The target is serine O-acetyltransferase from Bacteroidota, an enzyme of cysteine biosynthesis. The sequence used may represent one domain of it: MCYPIDKYFIIDIHTKLGKGVQLAHPYSTILNAESIGENLYVNHLVTVGEKNGKKPRLGDNVQLHAGCMIIGGITIGSNVEIGAGAVVVKDVPNNAIVVGNPSRVIAYKS

The starting design is an 82-residue minibinder: DLSDHWRIDEPEIDEEDERMEMTITALSTGRTYDLLLRANSKGRFVIGLAPGGDDGDAVPVPPDEFPDDDDPNVAFLRFTRR

This is the structural model for those sequences.
Amino acid sequence: MCYPIDKYFIIDIHTKLGKGVQLAHPYSTILNAESIGENLYVNHLVTVGEKNGKKPRLGDNVQLHAGCMIIGGITIGSNVEIGAGAVVVKDVPNNAIVVGNPSRVIAYKS
Amino acid sequence: DLSDHWRIDEPEIDEEDERMEMTITALSTGRTYDLLLRANSKGRFVIGLAPGGDDGDAVPVPPDEFPDDDDPNVAFLRFTRR
């Protein structure tokens, strides 16, 4: 009997992934980045993905909440929180909290 | 409730051999599993968590159950303490 295919997550072979990844219900999540730093937190239905042959770079201590999308050759800083369902197609500075589609910074972490 | 929460401590990807080694910890129990994964033909590691028994822990799926290129691969090695 095959396992249900909707209960998996995917890491692209070229993603440079740091240590300490925390997965919270990570189903249907795809990590396809140039690099991801240490201590990534990631939920379900998250897409980190390529656009026009370029992949995102994520810093340390990034939190990716359910259903968010990080797309293209952008840079996500360290200590960033990406809110559920946010669609991020532009660079995000360190310590930002980001929501919405299109995404916007709504606060900075202390 | 930490059911279905996991930590990957030391992921190591060997692109030439198309393999990944990692230690994964179930946060609900603190149990750790050493996994060796093989990428599918599209260069992706497909990591599945099968329903555990009655205690709700995920159960690793053996590598010999990898599907072909057209299906997601679910590959775990169950590692028991000696």
């Amino acid at each position: 009997m095959c396992y249900p295919i909707d209960k998996y997550f995917i890491i692209d072979i070229h993603t440079k992934l740091g240590k300490g990844v925390q997965l919270a219900h990570p189903y249907s999540t795809i990590l396809n980045a140039e690099s991801i730093g240490e201590n990534l937190y990631v939920n379900h239905l998250v897409t980190v993905g390529e656009k026009n042959g370029k992949k995102p770079r994520l810093g340390d201590n990034v939190q990716l909440h359910a259903g968010c999308m990080i797309i293209g050759g952008i840079t996500i800083g360290s200590n960033v929180e990406i809110g559920a369902g946010a669609v991020v197609v532009k660079d995000v500075p360190n310590n930002a909290i980001v929501v919405g589609n299109p995404s916007r910074v709504i606060a900075y972490k202390s | 409730d930490l059911s279905d929460h996991w930590r990957i401590d030391e992921p190591e990807i060997d692109e030439e051999d198309e393999r990944m080694e990692m230690t994964i910890t179930a946060l609900s129990t603190g149990r750790t599993y050493d996994l060796l994964l093989r990428a599918n033909s599209k260069g992706r590691f497909v990591i599945g968590l099968a329903p555990g028994g009655d205690d709700g822990d995920a159960v690793p799926v053996p590598p010999d159950e990898f599907p072909d290129d057209d299906d997601p691969n679910v590959a775990f090695l169950r590692f028991t303490r000696r």

The site runs mainly from Lys7 to Tyr27 of the target and includes two strands, Phe9 to Asp12 and Gly20 to Ala24. The binder's fifth strand pairs with the former through backbone hydrogen bonds, and its first strand pairs with the latter. Every structure and every effect on binding described here is computed rather than measured. All mutations are in the binder, and each mutant is made from, and compared with, the best design so far.

Problem: What happens with Trp6Met and Ile8Phe in the first strand and Ile47Trp in the fifth?

Solution: Predicted binding is much weaker. Originally, binder Trp6 and Ile8 rest against target Leu23, and binder Ile47 against target Phe9 and Ile11. The mutant cannot be placed reliably on the target, perhaps because the reshaped side chains no longer fit along the paired strands.

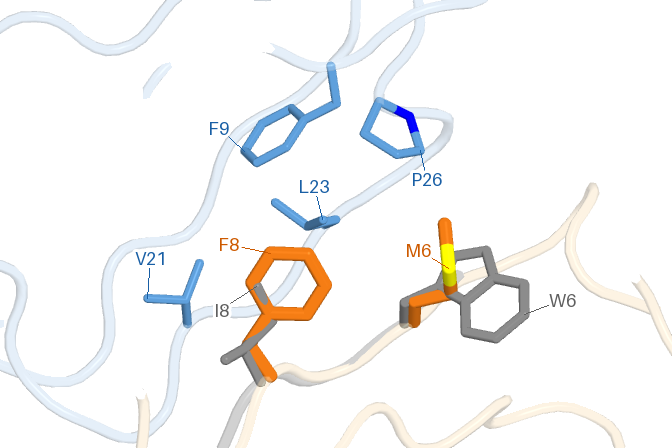
Ile8Phe and Trp6Met, with old side chains gray and new ones orange, near target Phe9, Val21, Leu23 and Pro26 in blue. These views use one predicted model apiece and draw its polar contacts as dashes; the text follows the consensus of the predictions, so the two can differ.

Problem: How do the strand mutations Arg7Asp and Ile47Met fare?

Solution: They are predicted to impair binding severely. Binder position 7 only grazes the target either way. Methionine keeps isoleucine's contact with target Phe9 but loses Ile11, and the binder shifts, breaking its Asp4 hydrogen bond to target Tyr27. A flexible chain may fill this hydrophobic patch less well than isoleucine.

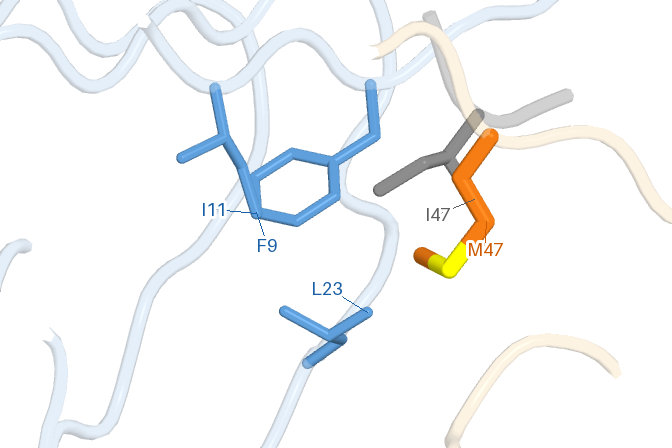
Ile47Met beside target Phe9, Ile11 and Leu23.

Problem: What follows from Glu15Asp in a loop and Leu36Val in the fourth strand?

Solution: This mutant is expected to be a weaker binder. Binder Glu15 lies against target His14, which the shorter aspartate scarcely reaches. Binder position 36 has no stable target contact, though an effect on the fold is possible.

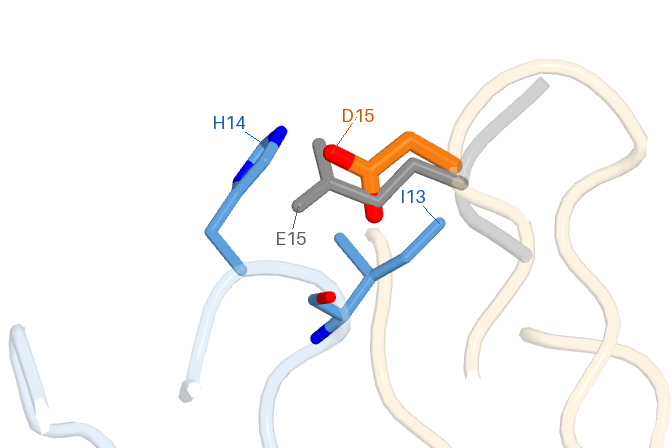
Glu15Asp beside target Ile13 and His14.

Problem: What is the effect of Glu18Arg in the third strand with Ala50Asn in a loop?

Solution: Predicted binding is stronger, and both mutations are carried forward. Arginine leans on target Ile13 as glutamate does, while asparagine gives up alanine's contact with target Tyr3. These contacts do not explain the gain.

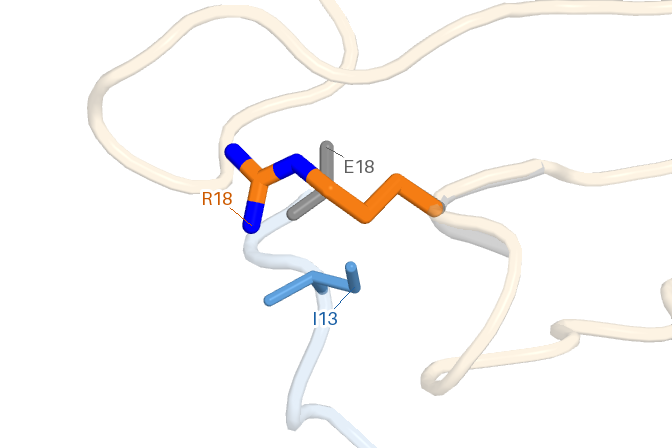
Glu18Arg next to target Ile13.

Problem: How does binding respond to Val46Arg in the fifth strand, with Glu15Pro and Ala75Ser in loops?

Solution: The combination is predicted to improve binding and becomes the best design so far. Proline keeps the contact with target His14 and adds Ile13, and its ring may stiffen the loop. Arginine, like valine, lies against target Tyr8 and Ile10, plausibly through its long hydrocarbon stem. Binder Met20 gains contact with target Ile11, while binder position 75 stays off the interface. No single mutation can be credited.

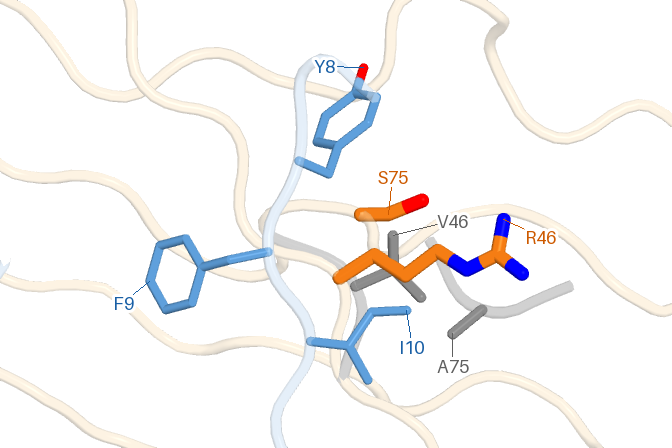
Val46Arg and Ala75Ser, with target Tyr8, Phe9 and Ile10.

Problem: What do Arg7Asn and Phe45Tyr in strands do alongside Glu10Ile in a loop?

Solution: A much weaker binder is expected. Asparagine gains a hydrogen bond to the target's Val21 backbone, isoleucine meets target Leu17, and tyrosine preserves phenylalanine's contacts. However, binder Ile8 loses its backbone bond to target Gly20, and binder Pro11 and Ile13 leave target Leu17 and Ile13, respectively. The new contacts may come at the expense of better ones.

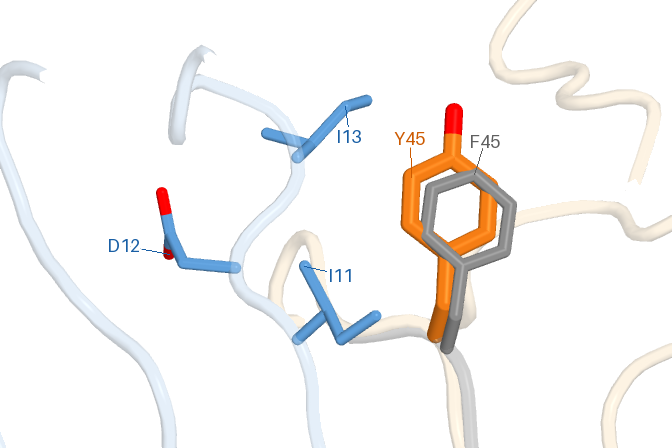
Phe45Tyr beside target Ile11, Asp12 and Ile13.

Problem: What comes of the strand mutations Arg7Glu, Ile13Leu and Arg46Pro?

Solution: Predicted binding is weaker. Binder position 7 remains marginal. Leucine adds contact with target His14, but binder Pro15 loses target Ile13 and His14. Proline at binder position 46 largely gives up target Tyr8 and Ile10 and, lacking a backbone NH, probably suits the strand poorly.

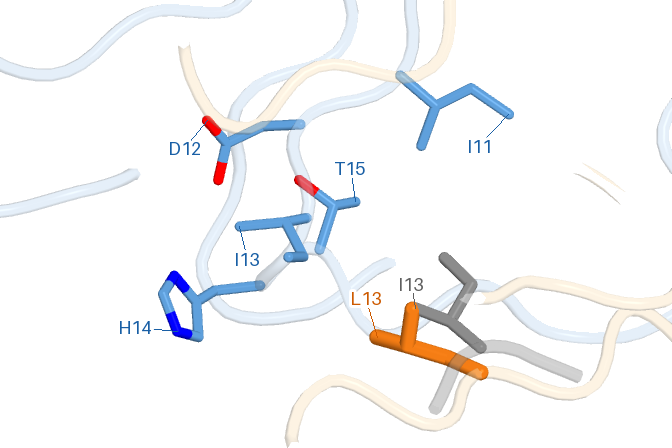
Ile13Leu with target residues Ile11 through Thr15.

Problem: How do Ile8Val and Ile24Phe in strands fare with Leu49Val in a loop?

Solution: They are predicted to impair binding greatly. Binder Val8 retains isoleucine's contacts, and binder Phe24 reaches target Phe9. Binder position 49 trades its backbone hydrogen bond to target Tyr27 for one to Lys7. Nothing in these contacts clearly accounts for so large a loss.

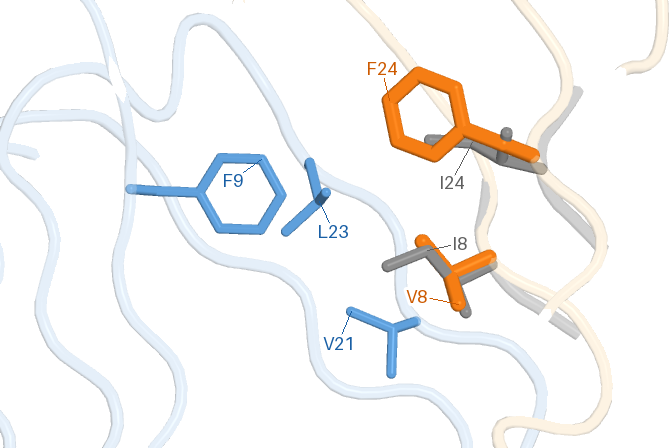
Ile8Val and Ile24Phe near target Phe9, Val21 and Leu23.

Problem: What happens with Asp4Glu and Asp64Glu in loops and Phe45Leu in the fifth strand?

Solution: The mutant is expected to be a weaker binder. Binder Asp4 hydrogen-bonds through its side chain to target His25 and Tyr27, and glutamate loses those bonds despite having the same charge, suggesting that length matters. Leucine adds contact with target Ile11, but binder Arg18 leaves target Ile13. Binder position 64 remains off the interface.

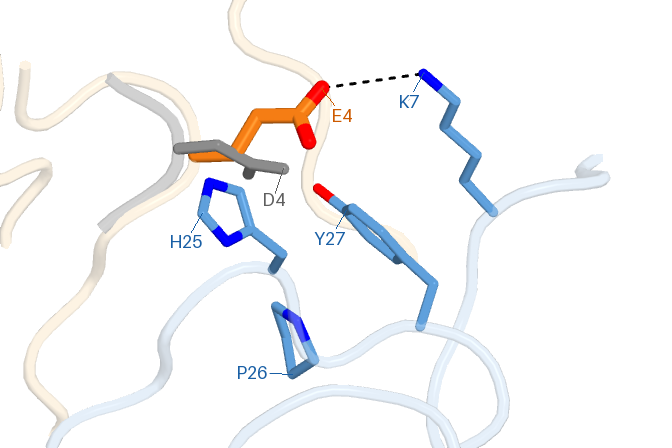
Asp4Glu near target Lys7, His25, Pro26 and Tyr27.

Problem: What is the effect of Trp6Tyr and Arg7Phe in the first strand with Ile47Glu in the fifth?

Solution: Predicted binding is far weaker, and no dependable bound arrangement emerges. A likely contributor is glutamate's charge, placed where isoleucine meets the nonpolar target Phe9 and Ile11, although the first-strand mutations may also matter.

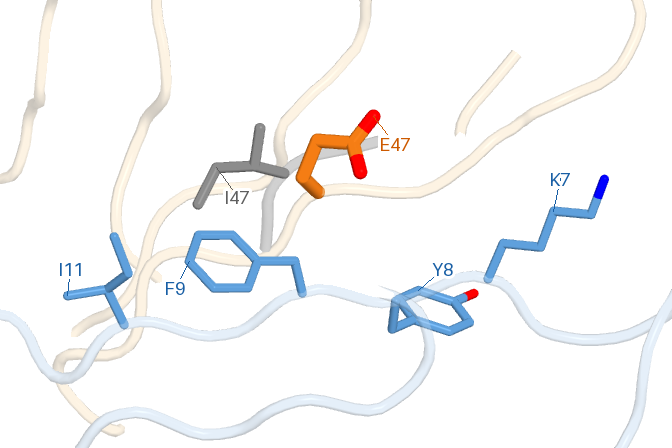
Ile47Glu with target Lys7, Tyr8, Phe9 and Ile11.

Problem: What do Phe45Ile, Arg46Glu and Gly48Glu do along the fifth strand and the following loop?

Solution: They are predicted to impair binding sharply, leaving the binder's placement uncertain. Beforehand, binder Phe45 covers target Ile13, and binder Arg46 covers target Tyr8 and Ile10. Removing the ring and adding closely spaced negative charges may unsettle this strand pairing.

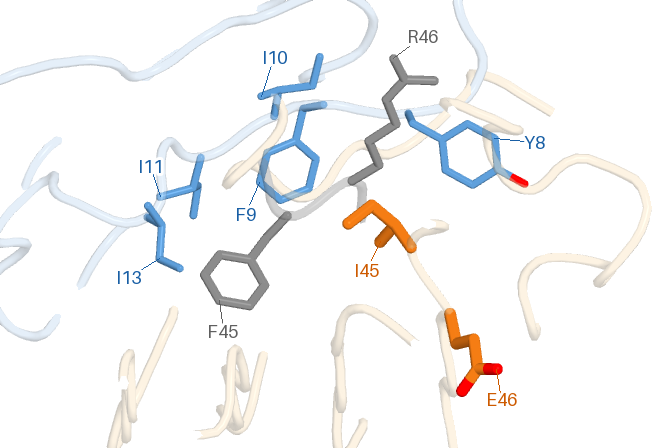
Phe45Ile and Arg46Glu, laid onto the earlier design's pose, near target Tyr8, Ile10, Ile11 and Ile13.

Problem: How does binding respond to the loop mutations Asp4Lys, Pro15Ala and Gly48Ala?

Solution: A weaker binder is expected. Lysine keeps the backbone bond to target His25 but loses aspartate's side-chain bonds to His25 and Tyr27, and binder Ala15 no longer reaches target His14. Binder Ala48 gains target Tyr8, while binder Leu49 loses target Phe9 and Tyr27. The missing aspartate bonds are again a plausible cost.

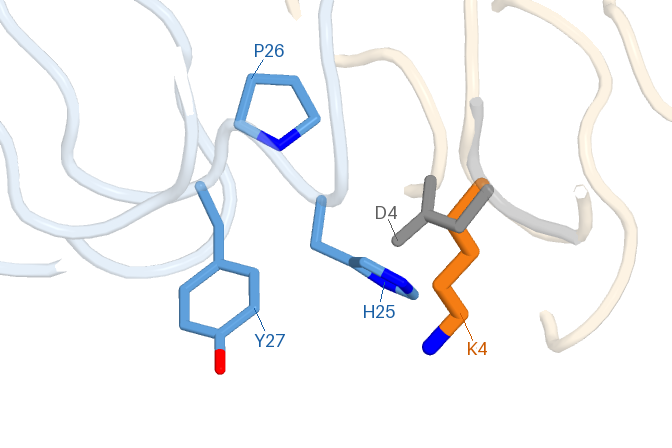
Asp4Lys beside target His25, Pro26 and Tyr27.

Problem: What follows from Trp6Phe and Arg46Ser in strands with Leu49Met in a loop?

Solution: Predicted binding is weaker. Phenylalanine preserves tryptophan's contact with target Leu23, but the small serine only brushes target Tyr8 and Ile10. Methionine rests on target Tyr27 without leucine's hydrogen bond or its contact with target Phe9, and binder Ile47 loses target Ile11. Poorer coverage of this hydrophobic strand may be responsible.

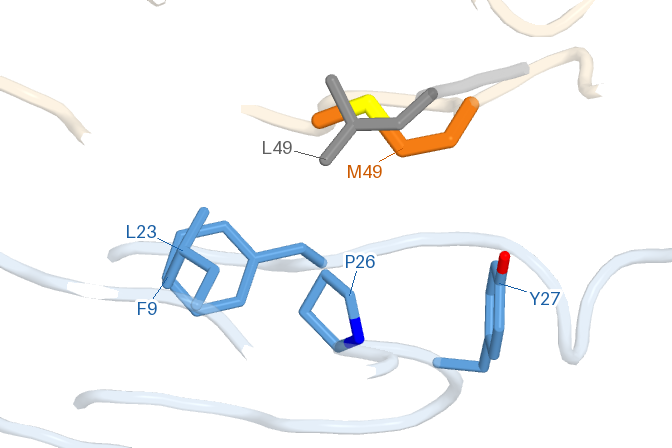
Leu49Met near target Phe9, Leu23, Pro26 and Tyr27.

Problem: How do His5Ile and Trp6Asn in the first strand fare with Asn73Gln in a loop?

Solution: This mutant is expected to be a much weaker binder. Isoleucine keeps target Ala24 but loses His25. Binder Asn6 holds the backbone bond to target Leu23 yet loses tryptophan's side-chain contact, suggesting that strand pairing alone is insufficient here. Binder position 73 makes no lasting contact.

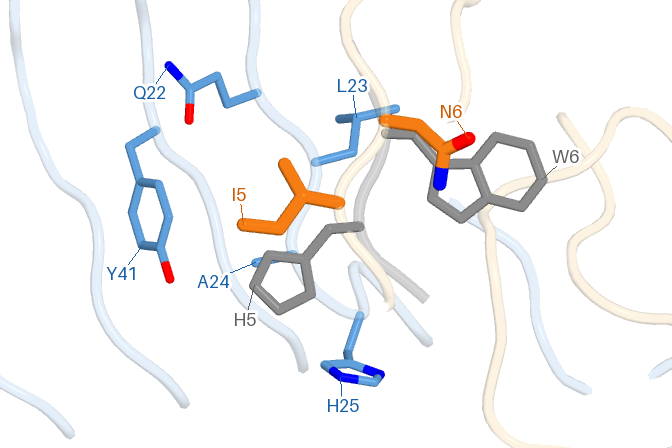
His5Ile and Trp6Asn near target Gln22, Leu23, Ala24, His25 and Tyr41.

Problem: What comes of the loop mutations Gly48Leu and Asn73Asp?

Solution: Predicted binding is essentially unchanged, and neither is kept. Leucine settles against target Lys7 and Tyr8, which glycine only skims, but binder Leu49 loses target Phe9 and its hydrogen bond to Tyr27. The gains and losses may cancel. The aspartate stays off the interface.

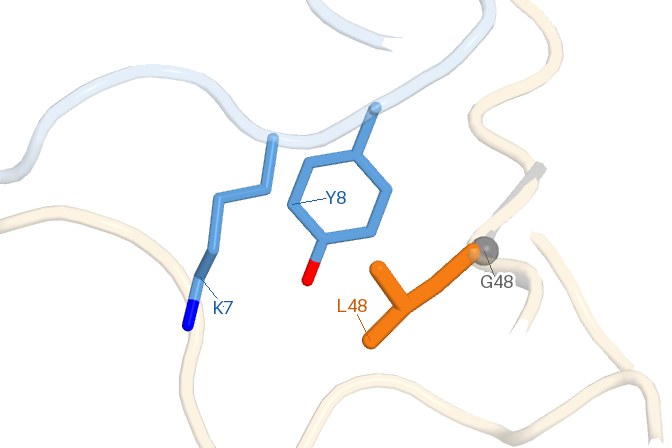
Gly48Leu beside target Lys7 and Tyr8.

Problem: What happens with Phe45Leu and Ile47Leu in the fifth strand?

Solution: The pair is predicted to impair binding severely. The original side chains cover target Phe9, Ile11 and Ile13, whereas the mutant finds no convincing fit. An earlier mutant containing Phe45Leu still docks, so suspicion falls on Ile47Leu or the combination. Isoleucine branches closer to the backbone than leucine, a shape that generally suits strands.

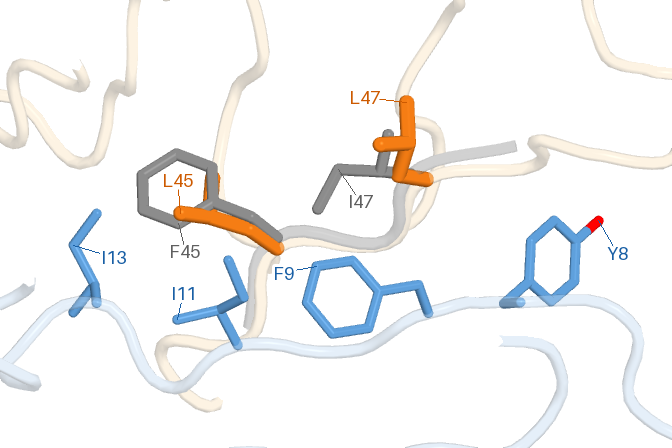
Phe45Leu and Ile47Leu with target Tyr8, Phe9, Ile11 and Ile13.

Problem: What is the effect of Pro11Phe in a loop with Arg18Glu in the third strand?

Solution: Predicted binding is weaker. Phenylalanine keeps proline's contact with target Leu17 but loses Gly18, and binder Pro15 leaves target His14. The restored glutamate still touches target Ile13. A preference for arginine would fit the earlier gain, but losing proline's rigidity could matter too.

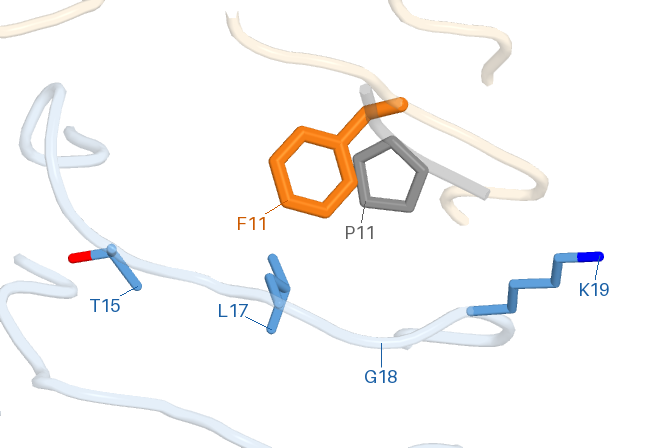
Pro11Phe near target Thr15, Leu17, Gly18 and Lys19.

The best design overall carries Glu15Pro, Glu18Arg, Val46Arg, Ala50Asn and Ala75Ser. Its interface is confidently modelled, and it is expected to be a stronger binder than the starting design: DLSDHWRIDEPEIDPEDRRMEMTITALSTGRTYDLLLRANSKGRFRIGLNPGGDDGDAVPVPPDEFPDDDDPNVSFLRFTRR

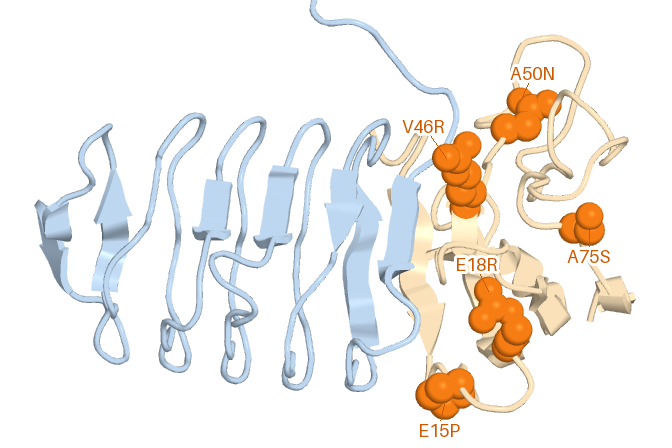
The final complex, with the target pale blue, the binder pale orange and the side chains that differ from the start as orange spheres.

The predictions favor a binder that pairs its backbone with both target strands and covers their hydrophobic side chains. On one side, this means binder Ile47 against target Phe9 and Ile11, binder Phe45 against target Ile13, and a side chain such as binder Arg46 that spans target Tyr8 and Ile10. On the other, it means the large aromatic Trp6 and branched Ile8 of the binder against target Leu23. Around this core, they favor the binder's short Asp4 for hydrogen bonds to target His25 and Tyr27, along with binder prolines at 11 and 15 and arginine at 18.

Because the mutations come in groups, these individual preferences are inferences. The predictions argue most consistently against replacing binder Ile47, even with another hydrophobic residue. They also discourage a small polar residue at binder position 6, proline or serine at 46, and new contacts made at the cost of the existing strand pairing.